Target, the outer membrane lipoprotein LptE/RlpB from Tepidiphilus (possibly a single domain of it): MPEPSLRSVSRRRLLLAAAGLTLAGCGFRPRGMAGLGAPTVQINNVPRTSPLGRAIARRLAGSETRWVEPPEAAELRLDILSYREERDILSLTPDGKVREYLIRASLRFRVLDKEGQELLPATELSAERDYSYDDNLITAREKEEMLLYDDMRQQLVDQMFLMIGRTIASRK

Starting design, a 65-residue minibinder: SAEARRQRAIKRNRFKFLRERSRLRHSGSPEAAAEIEAAYARFRPFFERQGDGEIFDKLYELLSQ

Predicted complex (target, then binder):
């Protein structure tokens, strides 16, 4: 059985090649899966289980960036300074009933490095949608509103990630 | 058409007022309520010229509840 030495060398070379491919592979992700441009992020003032937290988690899934919590050290700190959703009456029928609603989502955030230096100052993003209201279709309108808020949350998270990624890239 | 342009201007100014109201509501100012009333007063002449002053007044009343 003269194979042990050849198998040893081949196995070692395969393991080194696999390790090298793993390290080199960080840059080969599809564009739609880009994270924040850093391996780890601590995200403050947003529960993972909140609607915003779930949108962030979805956006991070499959990307190079992991959402970590103390005691694990993070390369970036993302502070959610405020997040709010509002519904306002946009228009009325001639007899004074609601005809249209305006819904708005507003996200304010900042980014620090691990030393607490500000990489991106407090920045506000917003999204708006309007929709028609109909008393005869209340359940359908409520479902439409939920879908519009989901879409706006994802839009804001995507915009925030793009800004952070550009900021990180520009500082290297 | 002239009526379509009028309706677009009305909707644009409703958006502007709602944005200003939202900003003032979240400003943290102890005078936010008075500032919102002042914004209502600044916007109302536009709506009156469009024939929508009473509708705007009712909208403001409902928003203030």
């Amino acid at each position: 059985m003269p194979e042990p030495s050849l198998r040893s060398v081949s196995r070692r070379r395969l393991l080194l090649a696999a390790a090298g491919l793993t390290l080199a592979g960080c840059g080969f992700r599809p564009r739609g899966m880009a994270g924040l441009g850093a391996p780890t992020v601590q995200i403050n003032n947003v529960p993972r289980t909140s609607p915003l937290g779930r949108a962030i988690a979805r956006r991070l899934a499959g990307s190079e960036t992991r959402w970590v919590e103390p005691p694990e050290a993070a390369e970036l700190r993302l502070d959610i300074l405020s997040y709010r959703e509002e519904r306002d009456i946009l228009s009325l029928t001639p007899d004074g009933k609601v005809r249209e609603y305006l819904i708005r989502a507003s996200l304010r955030f900042r980014v620090l490095d691990k030393e607490g230096q500000e990489l991106l100052p407090a920045t506000e993003l917003s999204a708006e949608r309007d929709y028609s209201y109909d008393d005869n279709l209340i359940t359908a309108r409520e479902k439409e509103e939920m879908l519009l808020y989901d879409d706006m949350r994802q839009q804001l998270v995507d915009q925030m990630f793009l800004m952070i990624g550009r900021t990180i890239a520009s500082r290297k | 058409s002239a009526e379509a342009r009028r309706q677009r201007a009305i909707k644009r100014n409703r958006f502007k007022f709602l944005r200003e109201r939202s900003r003032l509501r979240h400003s943290g100012s102890p005078e936010a309520a008075a500032e919102i009333e002042a914004a209502y007063a600044r916007f109302r002449p536009f709506f009156e010229r469009q024939g929508d002053g009473e509708i705007f007044d009712k909208l403001y009343e409902l928003l203030s509840q």

The site lay mainly on the target's strands. Its nonpolar residues, Ile89, Leu90, Leu92 and Leu102, sat among charged ones, including Arg84, Glu86, Asp88, Glu100, Arg104, Glu128 and Asp130, with a loop from Thr93 to Gly96 alongside. The binder met this surface with helices 1 and 3.

Every structure and effect described here came from computer prediction, not measurement. A script chose the mutations, and each variant was built on and compared with the best design so far, called the template.

## Variant 1: position 60

Mutating tyrosine 60 to tryptophan in helix 3 was predicted to diminish binding sharply. Tyr60 had no steady contact with the target, and the variant could not be docked with confidence. The larger ring may have disturbed the binder's own packing, but the contacts offered no explanation.

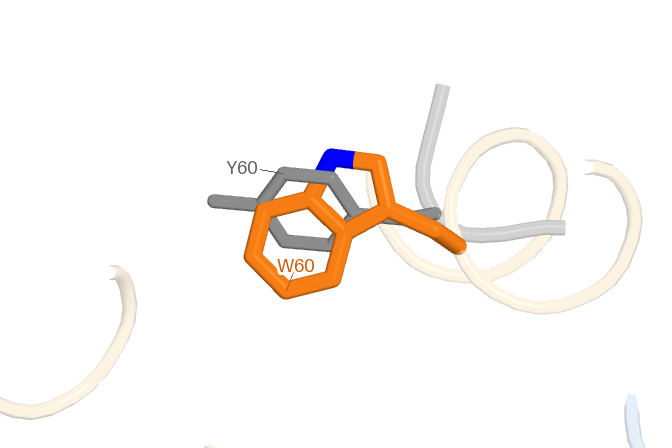
Tyrosine 60 to tryptophan, overlaid on the earlier pose, with the old side chain gray and the new one orange; target residues, blue in these close-ups, are too distant to appear. Only one of the repeated predictions is pictured each time, with dashes for its possible hydrogen bonds; a bond that most other predictions lack is treated as absent in the text.

## Variant 2: positions 12, 55 and 64

With arginine 12 to alanine, isoleucine 55 to leucine and serine 64 to asparagine, predicted affinity increased. Positions 12 and 64 had no steady target contact before or after. In helix 3, Ile55 had rested against the target's Leu92, whereas Leu55 met Pro94 in the loop. Leucine also suits a helix better than isoleucine, though the gain could not be assigned to any one mutation. This variant became the template.

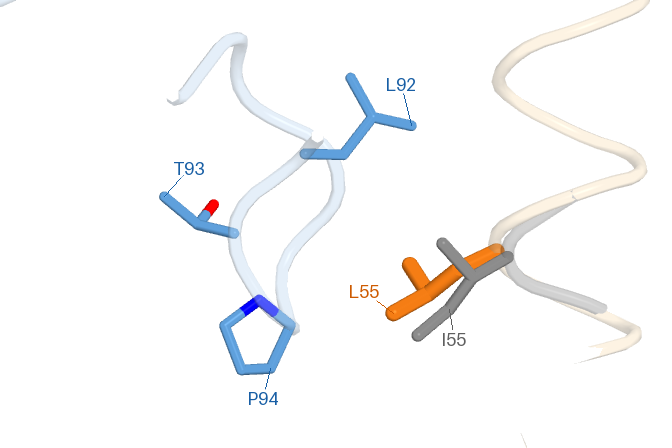
Isoleucine 55 to leucine, with target Leu92, Thr93 and Pro94.

## Variant 3: positions 15, 19 and 62

Phenylalanine 15 to valine, arginine 19 to phenylalanine and leucine 62 to alanine together left computed binding about level. Val15 only grazed the target's Leu90 and Leu102, where Phe15 had packed against both and against Asp130. Ala62 lost Leu92 and hardly reached Ile89, and the binder's Lys58 also came off Leu92. Phe19 gave up the salt bridge to Glu128 but lay against Leu102, Arg104 and Glu128. Gains and losses may have cancelled, and the template stayed.

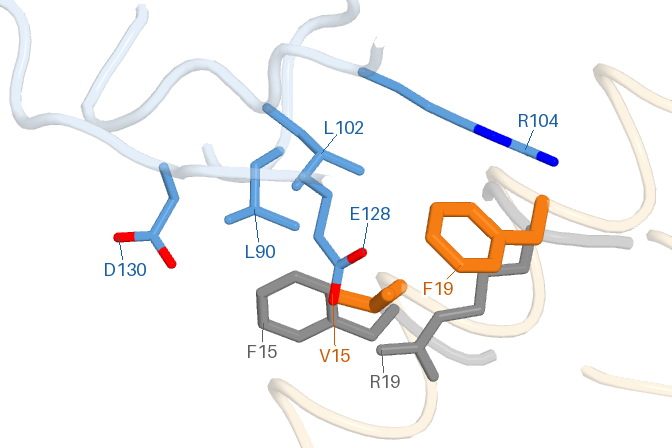
Arginine 19 to phenylalanine and phenylalanine 15 to valine, with target Leu90, Leu102, Arg104, Glu128 and Asp130.

## Variant 4: positions 14, 22 and 25

The modelled interaction got much weaker with arginine 14 to lysine, serine 22 to tyrosine and arginine 25 to leucine, all in helix 1. In the template, Arg14 lay against the target's Leu90 and Ser91, Ser22 hydrogen bonded to Glu86 and Arg104, and Arg25 just brushed Glu86. No reliable pose emerged. A tyrosine might not fit where the small serine sat, but its effect was not isolated.

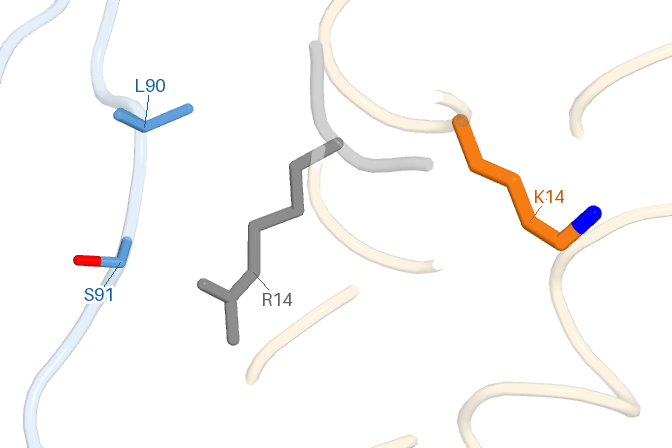
Arginine 14 to lysine, overlaid on the earlier pose, with target Leu90 and Ser91.

## Variant 5: positions 14, 25 and 26

A variant carrying arginine 14 to glutamate, arginine 25 to tyrosine and histidine 26 to phenylalanine came out far behind in the prediction. Its placement was uncertain, so only the old contacts could be read: Arg14 on the target's Leu90 and Ser91, Arg25 marginally on Glu86, and His26 on Arg84. Replacing two positive charges and adding a negative one plausibly suited this acid-rich surface poorly.

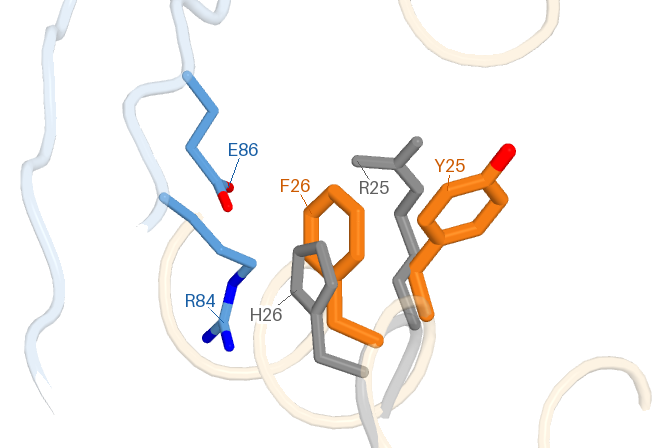
Histidine 26 to phenylalanine and arginine 25 to tyrosine, overlaid on the earlier pose, with target Arg84 and Glu86.

## Variant 6: positions 19, 21 and 58

Computed binding went down steeply with arginine 19 to asparagine, arginine 21 to asparagine and lysine 58 to phenylalanine. The arginines had formed salt bridges with the target's Glu128 and Asp88, respectively, and Lys58 had leaned on Leu92. Short, neutral asparagine cannot make a salt bridge, which may be why the variant found no dependable pose.

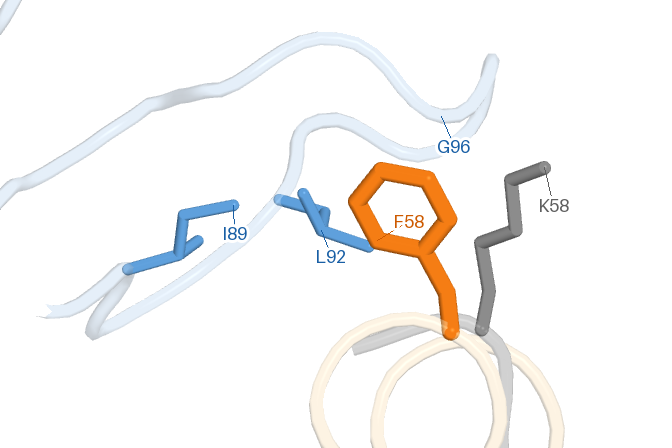
Lysine 58 to phenylalanine, overlaid on the earlier pose, with target Ile89, Leu92 and Gly96.

## Variant 7: position 21

On its own, arginine 21 to asparagine caused a large decrease in predicted affinity. The charge that had paired with the target's Asp88 was gone, and the complex could no longer be modelled confidently. This suggested that the salt bridge anchored helix 1, and that this mutation could have been enough to account for variant 6.

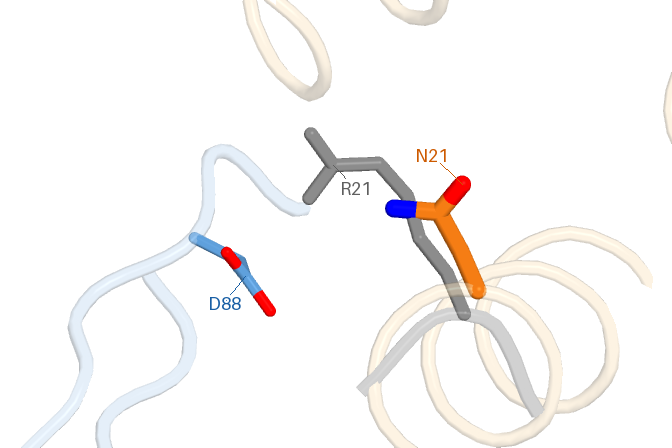
Arginine 21 to asparagine, with target Asp88.

## Variant 8: position 62

Changing leucine 62 to isoleucine in helix 3 made the modelled interaction weaker. Leu62 had packed against the target's Ile89 and Leu92, while Ile62 kept only Leu92. The salt bridge from the binder's Arg21 to Asp88 also disappeared. Isoleucine is the same size as leucine but branches nearer the backbone, so the altered shape may have shifted how the binder sat.

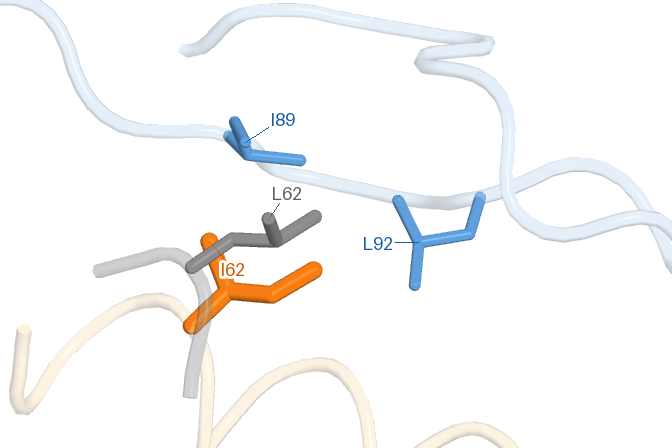
Leucine 62 to isoleucine, with target Ile89 and Leu92.

## Variant 9: positions 18, 22 and 55

Leucine 18 to phenylalanine, serine 22 to proline and leucine 55 to tyrosine were together predicted to diminish binding greatly. Leu18 had nestled among the target's Asp88, Leu90 and Leu102, Ser22 had bonded to Glu86 and Arg104, and Leu55 had touched Pro94. The variant had no trustworthy pose. Proline lacks serine's hydroxyl and tends to break helices, and either new ring could have crowded the interface.

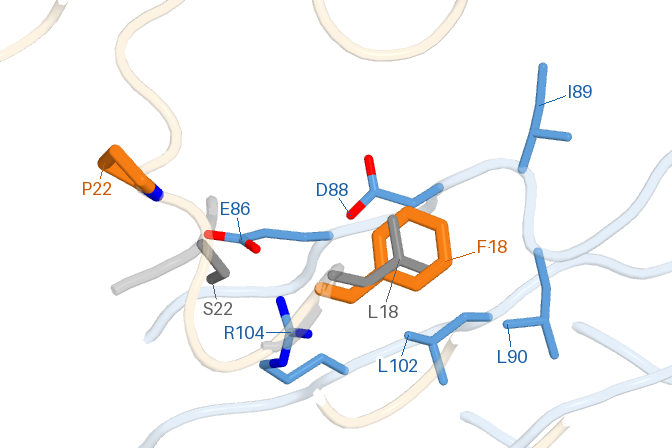
Leucine 18 to phenylalanine and serine 22 to proline, with target Glu86, Asp88, Ile89, Leu90, Leu102 and Arg104.

## Variant 10: position 26

Predicted affinity decreased with histidine 26 to asparagine in helix 1. Asn26 still lay against the target's Arg84, as His26 had, and even added a hydrogen bond to Glu86, so the contacts did not explain the loss. Possibly the histidine ring covered the arginine better than a small amide could.

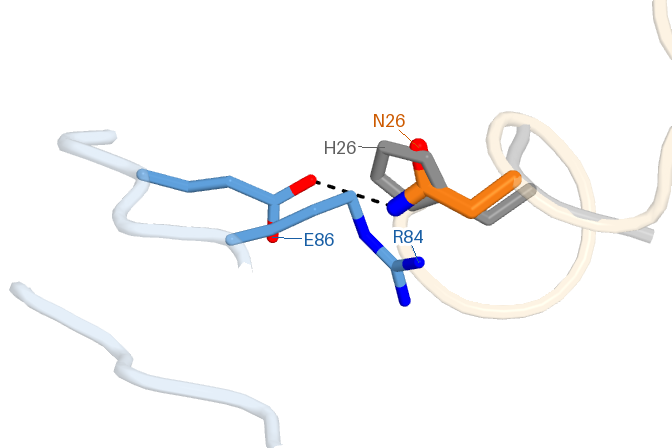
Histidine 26 to asparagine, with target Arg84 and Glu86.

## Variant 11: position 14

Arginine 14 to lysine, this time alone, came out behind in the prediction. Lys14 stayed against the target's Leu90 and hydrogen bonded to its backbone, but lost Ser91. As the charge was unchanged, arginine's longer reach and broad, flat tip probably mattered. The drop was smaller than in variant 4, implying that the other mutations there had added to it.

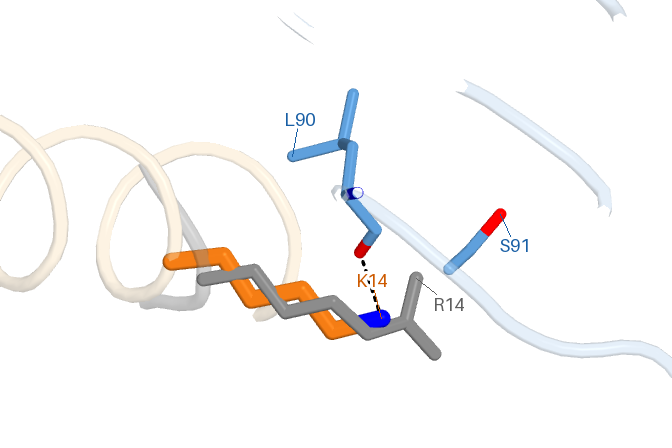
Arginine 14 to lysine, with target Leu90 and Ser91.

## Variant 12: position 15

Phenylalanine 15 to isoleucine in helix 1 was predicted to boost binding. Phe15 had contacted the target's Leu90, Leu102 and Asp130, while Ile15 packed against Leu102 alone, so the gain did not come from wider contact. A compact aliphatic side chain may have let the helix settle better than a ring pressed against an aspartate did. This variant became the template.

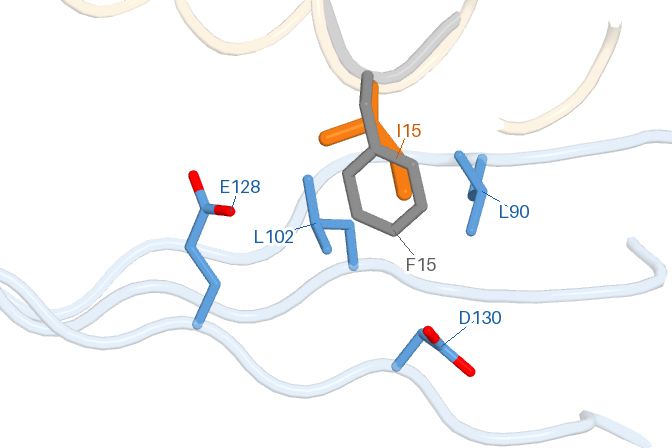
Phenylalanine 15 to isoleucine, with target Leu90, Leu102, Glu128 and Asp130.

## Variant 13: position 12

Reverting alanine 12 to arginine made little difference to predicted affinity. Neither residue engaged the target steadily from this spot on helix 1. That hinted that the gain in variant 2 had come from position 55, position 64 or both. The template kept Ala12.

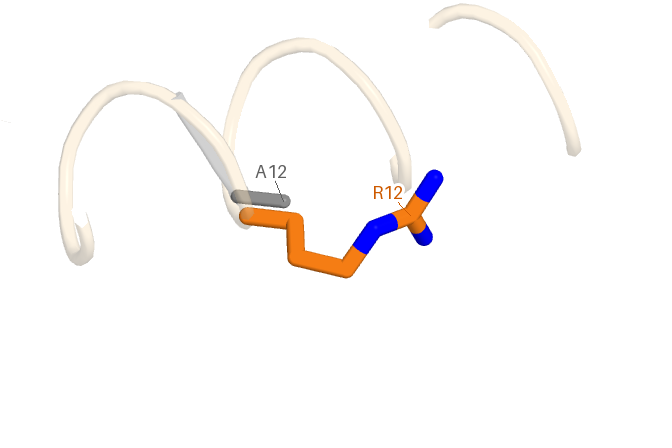
Alanine 12 to arginine, with no target residue near enough to draw.

## Variant 14: position 18

With only leucine 18 to phenylalanine, computed binding went far down. Leu18 had fitted against the target's Asp88, Leu90 and Leu102 in the middle of the site, and with Phe18 no convincing complex formed. Both residues are hydrophobic, so the ring's size and rigidity were the likely problem. This mutation could by itself have explained variant 9.

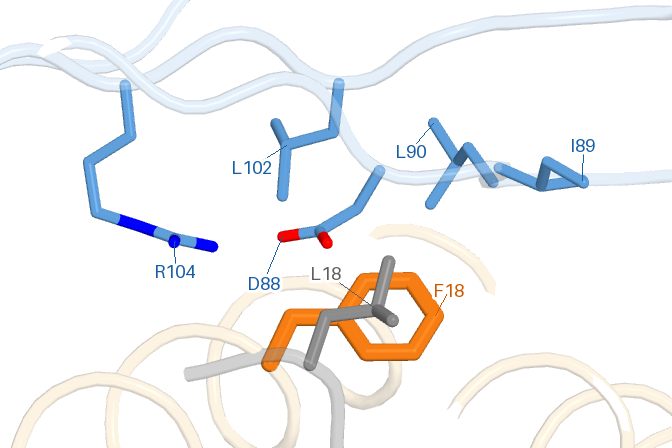
Leucine 18 to phenylalanine, with target Asp88, Ile89, Leu90, Leu102 and Arg104.

## Variant 15: positions 14, 22 and 26

Combining arginine 14 to methionine, serine 22 to phenylalanine and histidine 26 to arginine left the modelled interaction far weaker. Arg14 had rested on the target's Leu90, Ser22 had bonded to Glu86 and Arg104, and His26 had both packed against Arg84 and hydrogen bonded to it. The new pose was too uncertain to read. Bulk at position 22 and repulsion between Arg26 and the target's Arg84 were both plausible causes.

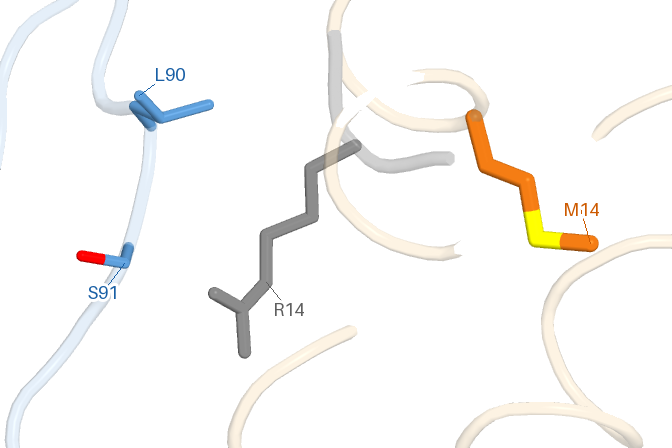
Arginine 14 to methionine, overlaid on the earlier pose, with target Leu90 and Ser91.

## Variant 16: positions 25, 43 and 52

The variant with arginine 25 to lysine, phenylalanine 43 to histidine and aspartate 52 to glutamate came out ahead in the prediction. These positions, in helices 1, 2 and 3 respectively, made no steady target contact before or after, leaving the gain unexplained by the interface. An indirect effect on the binder's fold was possible, since glutamate, for instance, favors helices more than aspartate. All three mutations passed into the template.

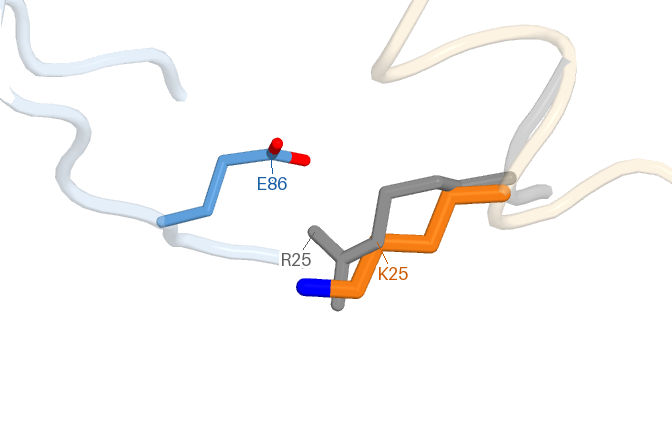
Arginine 25 to lysine, with target Glu86.

## Variant 17: positions 21, 26 and 62

Predicted affinity fell heavily with arginine 21 to glutamate, histidine 26 to phenylalanine and leucine 62 to phenylalanine. Glu21 put a negative charge beside the target's Asp88, turning a salt bridge into a repulsion. Phe26 lay against Arg84 and Glu86 but lost histidine's hydrogen bond, while Phe62 kept the contacts with Ile89 and Leu92. Given variant 7, the charge reversal was the leading suspect, though it was not tested alone.

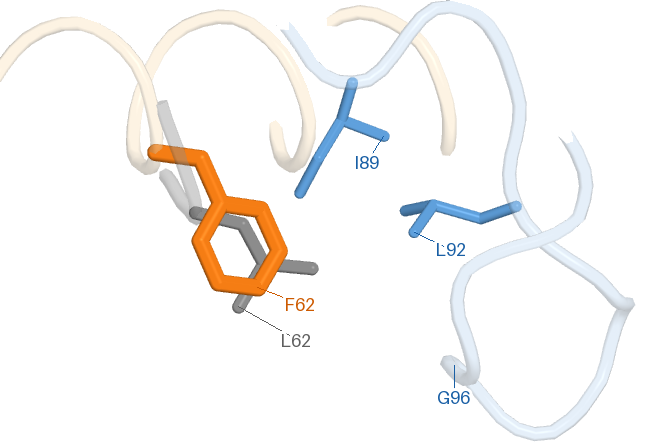
Leucine 62 to phenylalanine, with target Ile89, Leu92 and Gly96.

## Variant 18: position 31

Computed binding held roughly steady after glutamate 31 to glutamine. This residue sat in a binder loop with no lasting target contact in either form, so its charge apparently mattered little. The template was unchanged.

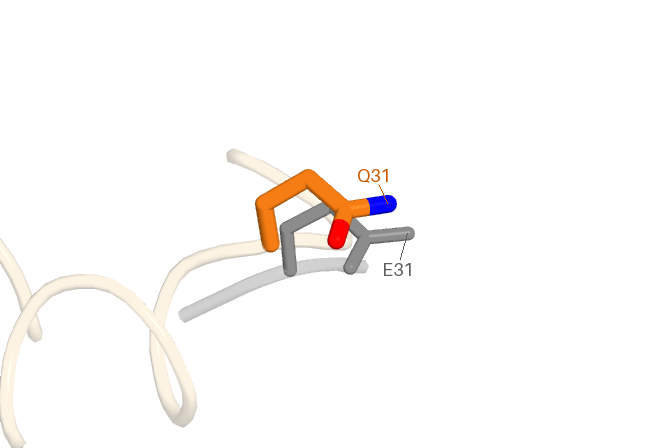
Glutamate 31 to glutamine, with no target residue near enough to draw.

## Variant 19: positions 14, 22 and 59

Arginine 14 to methionine, serine 22 to glutamate and leucine 59 to methionine put the variant far behind in the prediction. Met14 kept the target's Leu90 and removed a like-charge approach to Arg99, but lost Ser91. Glu22 gained a salt bridge to Arg84 and lay against Arg104, yet gave up serine's hydrogen bonds and brought its charge close to Glu86. Met59 contacted Ser91 and Leu92 instead of Ile89 and Leu90, and the binder's Lys11 picked up Leu90. The new contacts seemingly did not make up for the repulsion and displaced packing.

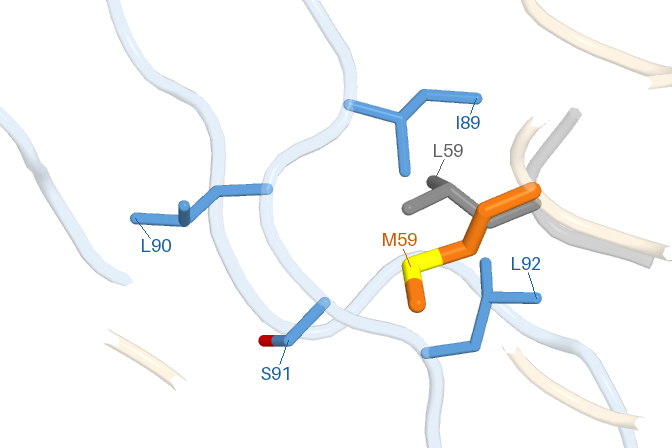
Leucine 59 to methionine, with target Ile89, Leu90, Ser91 and Leu92.

## The final design and what the target favored

The best design was variant 16: SAEARRQRAIKANRIKFLRERSRLKHSGSPEAAAEIEAAYARHRPFFERQGEGELFDKLYELLNQ

It carried Ala12, Ile15, Lys25, His43, Glu52, Leu55 and Asn64. It came out far ahead of the starting design in the prediction, with a confidently modelled interface. Of the changed residues, only Ile15 made a steady target contact in this complex.

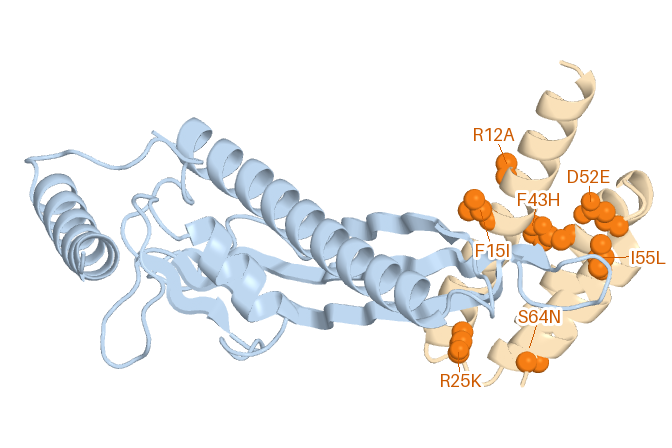
The whole final complex, with the target pale blue, the binder pale orange and side chains that differ from the start as orange spheres.

The predictions favored moderately sized aliphatic side chains over the target's nonpolar patch. On the binder, that meant Leu18 against Asp88, Leu90 and Leu102, Ile15 against Leu102, and Leu62 against Ile89 and Leu92. Leu59 and Leu63 added packing around Ile89, and Lys58 lay against Leu92 and Gly96, though none of these was tested alone.

Around the patch, the predictions favored Arg21 paired with the target's Asp88, Arg14 lying along Leu90 and Ser91, and His26 against Arg84. The small, polar Ser22 bonded to Glu86 and Arg104, and every variant replacing it fared much worse, although each carried other mutations. The binder's Lys11 formed salt bridges with Glu100 and Asp130 but was never varied. Arg19 paired with Glu128 and appeared replaceable in one combination.

The clearest things to avoid, by these predictions, were losing the positive charge at binder position 21, phenylalanine at 18 and tryptophan at 60. Lysine at 14, asparagine at 26 and isoleucine at 62 carried smaller penalties. Acidic side chains facing the target's Asp88 or Glu86 also looked unfavorable, on evidence from combined mutations only.